# A minibinder interface with a bacterial HTH cro/C1-type protein

A lone phenylalanine stands out among the aliphatic and polar residues of the binding site on the target, a bacterial HTH cro/C1-type domain-containing protein.

Target sequence: MILVRQEIGEVLRDFRLQKGRTLRQVAGRASVALGYLSEVERGQKEASSEILASVAEALDVPISTIMREVGDRISVLEGLQVFPDVVPDDLVALDRDIQPQLSLR

Starting binder, with 77 residues in four helices and their loops: SEEPYMPLYNAIARIITKYAAAGVDMDEVNQFIKDALVKYFGLFRSKIIIATLIEMAEKRKNKLVVKNLKKIQKLLQ

Predicted starting complex, target first:
């Protein structure tokens, strides 16, 4: 059985770690209890829409991005994902570069 | 099992090999590759892709590519 709250929690944790922030930092900025946010990340509590919006704002991540990542996780768990055999354009450009001098800005 | 990311693996392996040989800062190259993957596939899908690419590089015993793919994997965590 797929528990949506568990997938939401994993996504929030992933973005928090990507941003290099602690539970305490995010909880404080979102005005939520540290223990509550910990339970949300572990899938033990269902975040309300208001809490999810506050945490998304605290992470500086659009809620649409969070929900897309949740959908991607669930799609894989359901066996519905087919990843296309595609090379991103940015990598095609690097692959073709015969003078490997990067502008990484 | 099938290797569904062959064109992606080949492109990334060539990039890593070429830029390492040119003496470019591989931390910058790896960050660029990570950003390109996340931009196109999203964070979660990029984690799946990078794990598969590492397996492909390990099967090929390409130590340079394995090393840099593992660094990219850490950037995705």
């Amino acid at each position: 059985m797929i528990l949506v709250r568990q997938e939401i929690g994993e996504v929030l944790r992933d973005f928090r770690l990507q941003k290099g922030r602690t539970l305490r930092q995010v909880a404080g900025r979102a005005s939520v209890a540290l223990g509550y946010l910990s339970e949300v990340e572990r899938g033990q509590k269902e975040a309300s829409s208001e809490i999810l919006a506050s945490v998304a704002e605290a992470l500086d991540v659009p809620i649409s991005t969070i929900m897309r990542e949740v959908g991607d996780r669930i799609s894989v768990l359901e066996g519905l994902q087919v990843f296309p055999d595609v090379v991103p354009d940015d990598l095609v450009a690097l692959d073709r570069d015969i003078q490997p001098q990067l502008s990484l800005r | 099992s099938e290797e569904p990311y062959m064109p992606l693996y080949n492109a990334i392996a060539r990039i890593i090999t070429k830029y390492a040989a040119a003496g470019v800062d591989m931390d910058e190259v790896n960050q660029f590759i990570k950003d390109a993957l996340v931009k196109y596939f999203g964070l979660f899908r990029s984690k799946i892709i990078i794990a598969t690419l590492i397996e492909m590089a390990e099967k090929r015993k390409n130590k340079l590519v394995v090393k840099n793919l593992k660094k990219i994997q850490k950037l995705l965590q």

That phenylalanine, F83, lies in a target loop between the helices carrying V76 and L91. All structures and effects on binding here are computed, reflecting how a prediction model judges the interface, and none is measured.

## The target's L91 helix and flanking loops

Were the binder to take on F32K, the predicted result would be essentially unchanged binding. In helix 2, F32 rests against target D90, L91 and L94. Lysine keeps only L94, suggesting that the ring is dispensable. The starting design remains the running best.

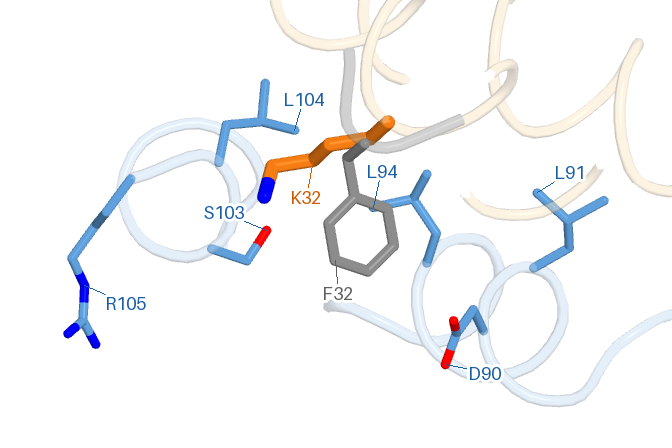
F32K near target D90, L91 and L94, with the old side chain gray, the new one orange and target residues blue. In every panel, a dashed line is a polar contact in that particular model; the text goes by what most predictions agree on, which may be fewer bonds.

The computed verdict on P4Q+V24Y is improved binding. Both original residues only graze the target. Q4, in helix 1, now meets target F83, while the loop residue Y24 lies against target L102 and L104. The larger side chains plausibly bury more nonpolar surface, though their contributions cannot be separated. This mutant becomes the running best.

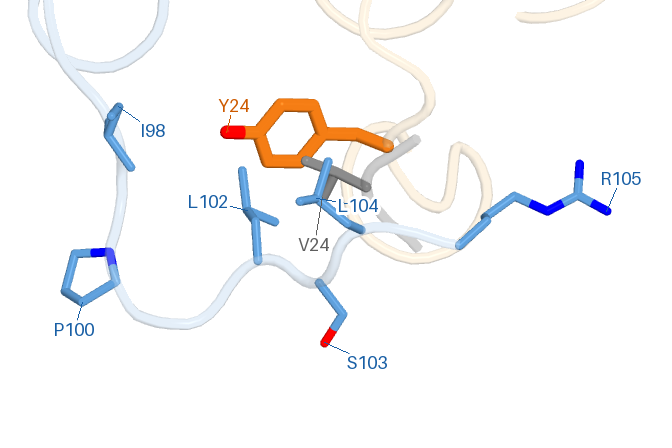
V24Y beside target P100, L102 and L104.

With I33Y included, the binder is expected to fall far short of the running best. In helix 2, tyrosine keeps isoleucine's contact with target L91, hydrogen-bonds to its backbone and reaches L94. However, binder I12 loses target L91 and binder L8 loses target P84, so the bulky ring may displace helix 1.

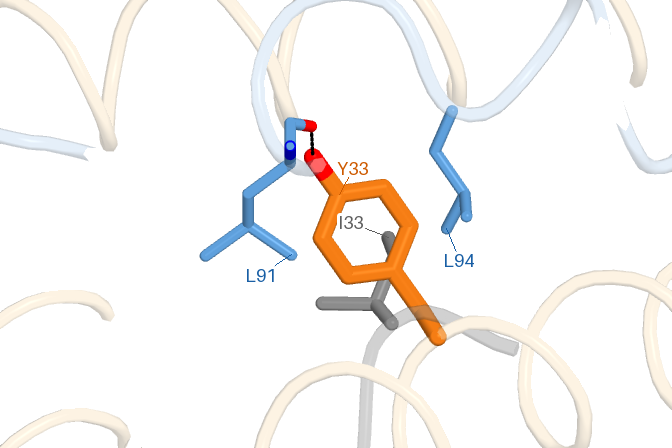
I33Y with target L91 and L94.

## The target's V76 helix and the D90–D95 patch

Under F44D+L75F, predicted binding drops sharply. F44, in helix 3, covers target D72, R73 and V76, and the backbone of L75, in helix 4, bonds to target Q18. The mutant cannot be placed reliably. Aspartate near the acidic target residues E69 and D72 is a plausible cause, but it is not tested alone.

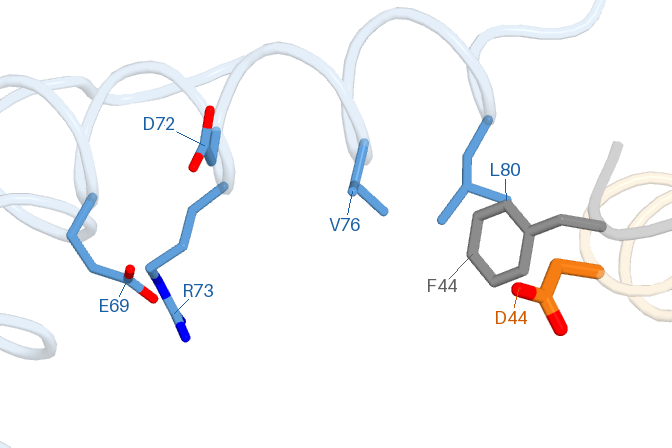
F44D among target E69, D72, R73 and V76.

The model suggests that Y19K+F44Y leaves affinity about where it was. In helix 1, K19 trades hydrogen bonds to the target backbone for a salt bridge with D97. Y44 still covers target R73 and V76, so another aromatic ring appears acceptable. Neither substitution is kept.

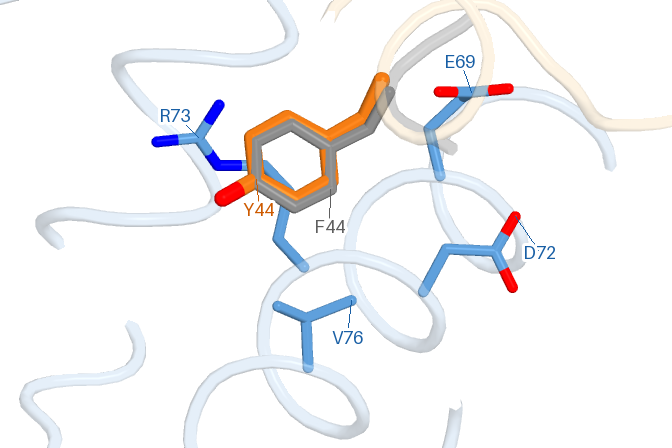
F44Y with target E69, D72, R73 and V76.

Were the binder to adopt F32L+L37K, the result would be a large predicted loss of binding. No dependable complex emerges. Since position 32 tolerates lysine, suspicion falls on L37K. The original leucine only brushes target L91, and a charge there might disturb the packing of helix 2 within the binder.

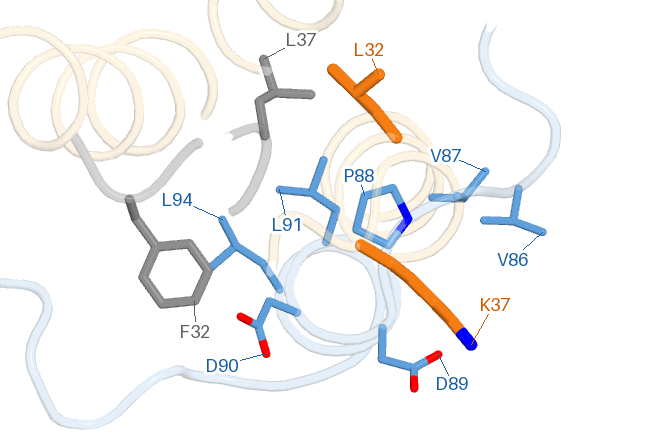
F32L+L37K overlaid on the running best's pose, near target D90, L91 and L94.

For K18N, the modelled verdict is similar binding, and the running best stands. In helix 1, K18 forms a salt bridge with target D95 and bonds to its backbone. The shorter asparagine makes no lasting contact, implying that these interactions add little.

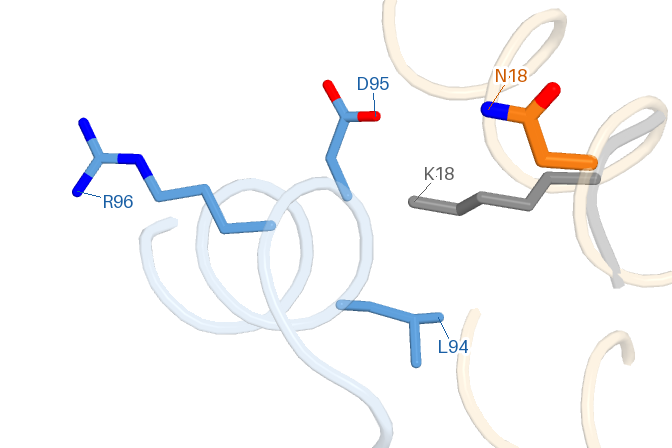
K18N near target L94, D95 and R96.

As long as A36I+G42Q is included, the binder is predicted to trail the running best badly. In helix 2, I36 adds target D90 to alanine's contact with L91. Loop residue 42 goes from skimming target R68 and E69 to having no stable partner, and binder Q4 and Y5 lose contacts along target V82–P84. Crowding or the loss of glycine's flexibility could be responsible.

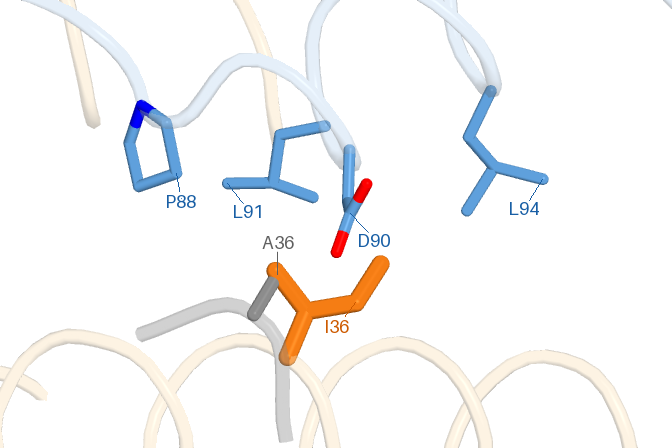
A36I beside target P88, D90, L91 and L94.

With K39F+F44M, computed binding falls steeply. Phenylalanine at 39, in helix 2, gives up the salt bridge to target D90 and finds no steady replacement. M44 retains target D72 and R73 but misses V76. Either loss could matter.

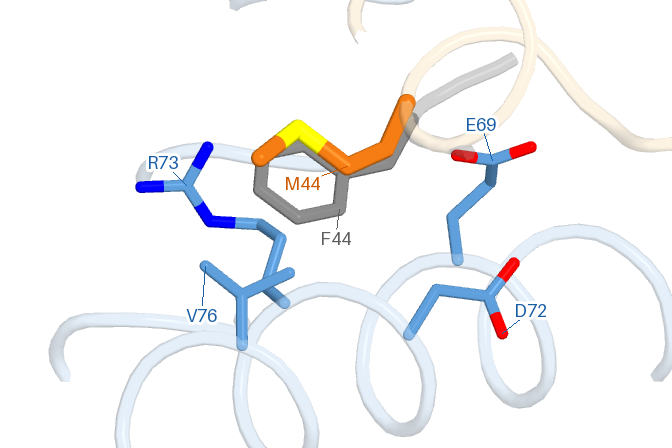
F44M among target E69, D72, R73 and V76.

## The target's P84–P88 loop, Q18 helix and tail

The model suggests that F32Q+F41Y raises affinity. In helix 2, Q32 leaves the target's L91 patch for L102. Y41 preserves the ring's packing against target P84 and P88 and adds a hydrogen bond to the V86 backbone. Its hydroxyl offers a reasonable explanation, although Q32 may contribute. Both substitutions enter the running best.

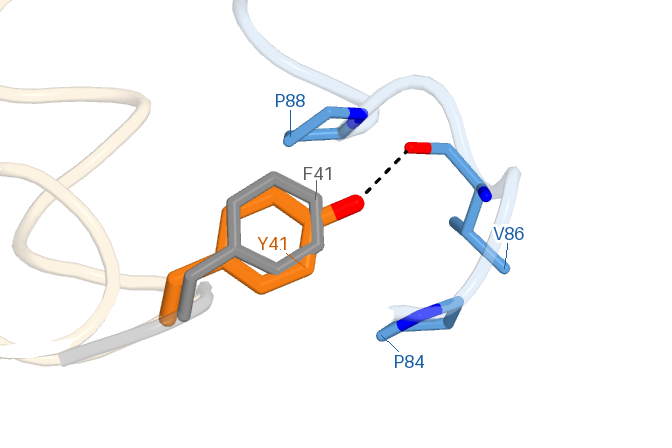
F41Y with target P84, V86 and P88.

Were L43H introduced, the expected result would be weaker binding. In helix 3, L43 nestles against target D14 and Q18, whereas histidine retains only the backbone bond to E69. Binder K34 and L75 also lose their bonds to target Q18, and binder K47 its salt bridge to D14. Leucine thus seems to support the surrounding polar contacts.

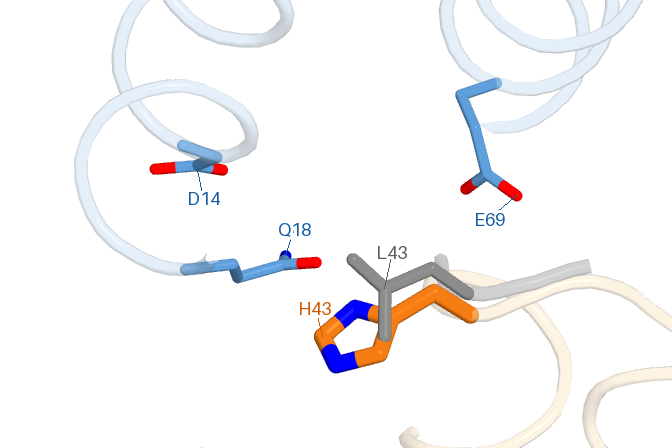
L43H near target D14, Q18 and E69.

The predicted verdict on L43F is reduced binding. Phenylalanine keeps target Q18 but loses D14, and the bonds from binder K34 and L75 again disappear. Hydrophobicity apparently cannot stand in for leucine's shape.

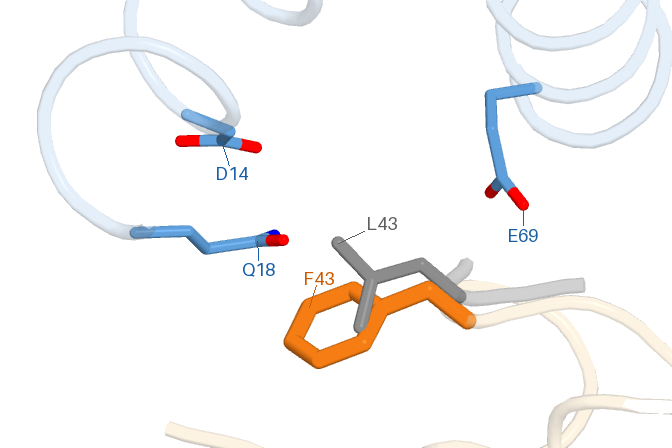
L43F near target D14, Q18 and E69.

With G23Y included, the binder is predicted to track the running best closely. This loop position pairs with target R105 backbone to backbone, which either residue can do. Binder E28 gains contact with target S103, while binder D25 loses its salt bridge to R105. The substitution is not retained.

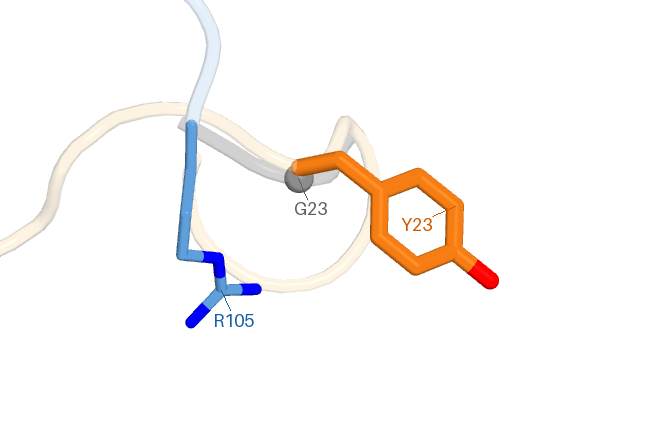
G23Y beside target R105.

Under L43Y+F44L, modelled binding goes down markedly. Both backbones still bond to target E69, but Y43 no longer lies against target D14 and Q18, and L44 misses V76. These losses echo earlier mutants and suggest that backbone bonds cannot compensate for poor side-chain fit.

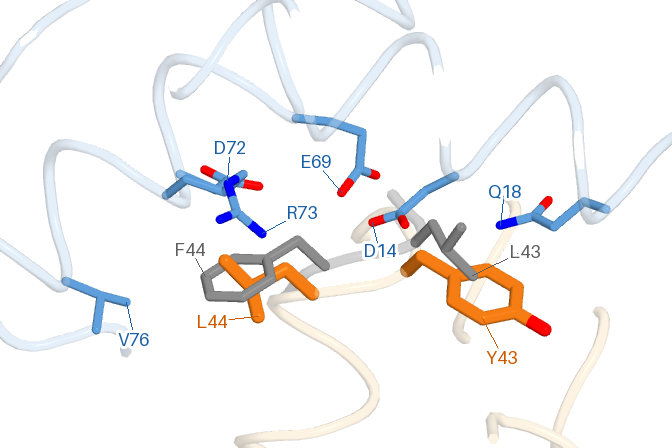
L43Y+F44L among target D14, Q18, E69, D72, R73 and V76.

According to the model, Y40H leaves affinity higher than before. In helix 2, tyrosine leans on target V86 and P88. Histidine keeps P88 and hydrogen-bonds to target D85, while binder Y5 regains a bond to the target's V82 backbone. A smaller polar ring appears to suit this acidic loop, and H40 joins the running best.

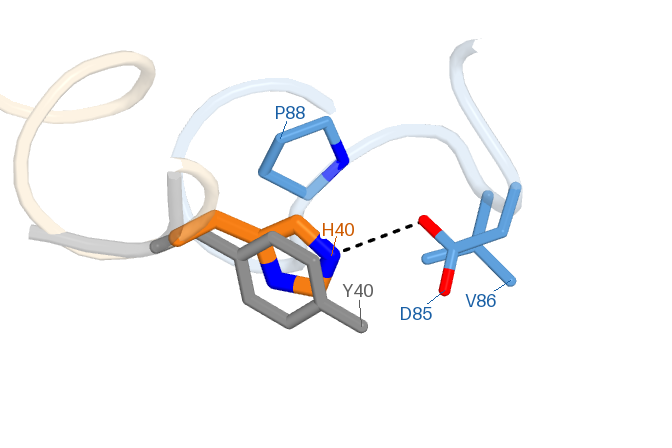
Y40H with target D85, V86 and P88.

## Binder helices 1 and 3 and the Y24 loop

Were the binder to carry R14D+F44S, the result would be a severe loss of predicted binding. The model finds no convincing bound arrangement. R14D puts a like charge where helix 1 forms a salt bridge with target D95, and F44S removes the ring covering target V76. Both are plausibly harmful.

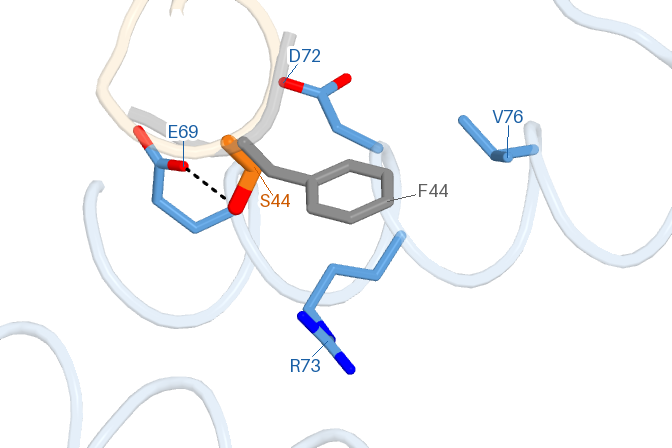
F44S among target E69, D72, R73 and V76.

The computed verdict on Y5R+Y24F is much weaker binding. F24 preserves tyrosine's contacts with target I98 and L102–L104. In helix 1, R5 keeps target F83 but loses P84 and the V82 backbone bond, and binder Q4 and L8 also lose their hold on that loop. This points toward Y5R without isolating it.

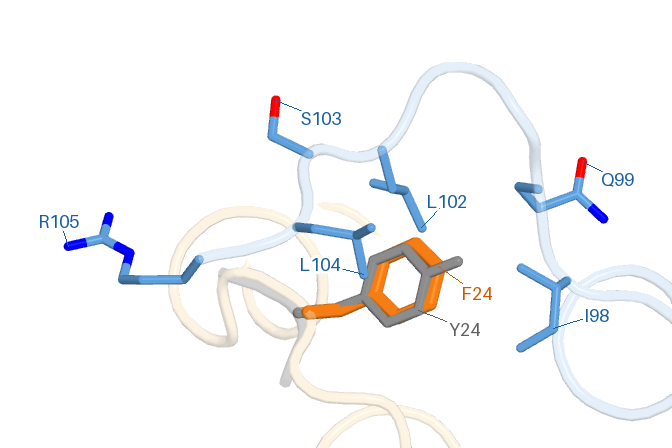
Y24F beside target I98, L102, S103 and L104.

As long as L8I+L43I is present, the binder is expected to underperform the running best by a wide margin. In helix 1, I8 keeps target P84 and adds L91. I43 exchanges target D14 for F15, and binder H40 loses its bond to target D85. Branching closer to the backbone may fit poorly at either position.

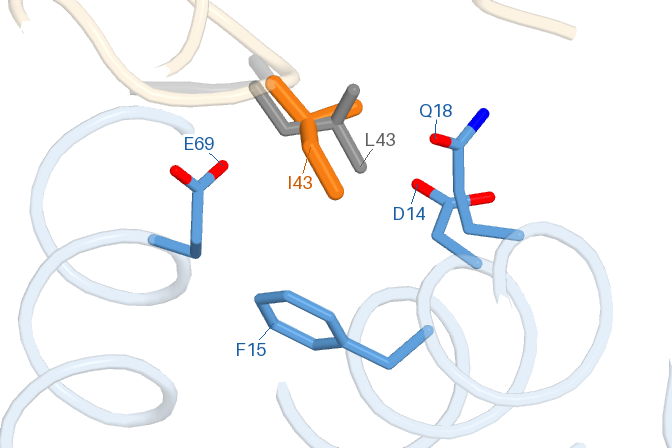
L43I with target D14, F15, Q18 and E69.

## The whole interface

The best design overall carries P4Q+V24Y+F32Q+Y40H+F41Y. Its interface is modelled confidently, and it is predicted to bind far better than the starting design.

Final sequence: SEEQYMPLYNAIARIITKYAAAGYDMDEVNQQIKDALVKHYGLFRSKIIIATLIEMAEKRKNKLVVKNLKKIQKLLQ

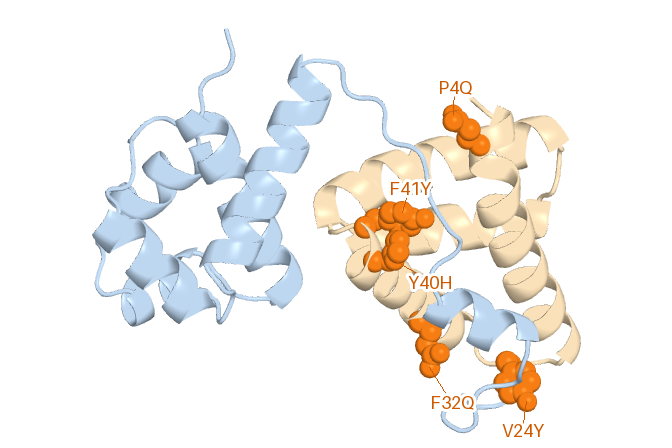
The final complex, with the target pale blue, the binder pale orange and side chains that differ from the start as orange spheres.

The predictions favor leucine at binder position 43, against target D14 and Q18, and an aromatic ring at 44 that reaches target V76. Along the target's V82–P88 loop, they favor rings that both pack and hydrogen-bond, namely binder Y5, H40 and Y41. Binder Y24 supplies a broad surface for the target's tail, and aliphatic residues at 12, 15, 33 and 36 surround target L91. Binder R14, K39, R45 and K47 pair with target aspartates. Among these preferences, only those at 33, 40 and 43 rest on single substitutions.

Binder positions 18, 23 and 32 appear tolerant. The predictions disfavor tyrosine at 33, rings at 43, and combinations that remove the aromatic ring at 44 or loosen helix 1 from the target's F83 loop.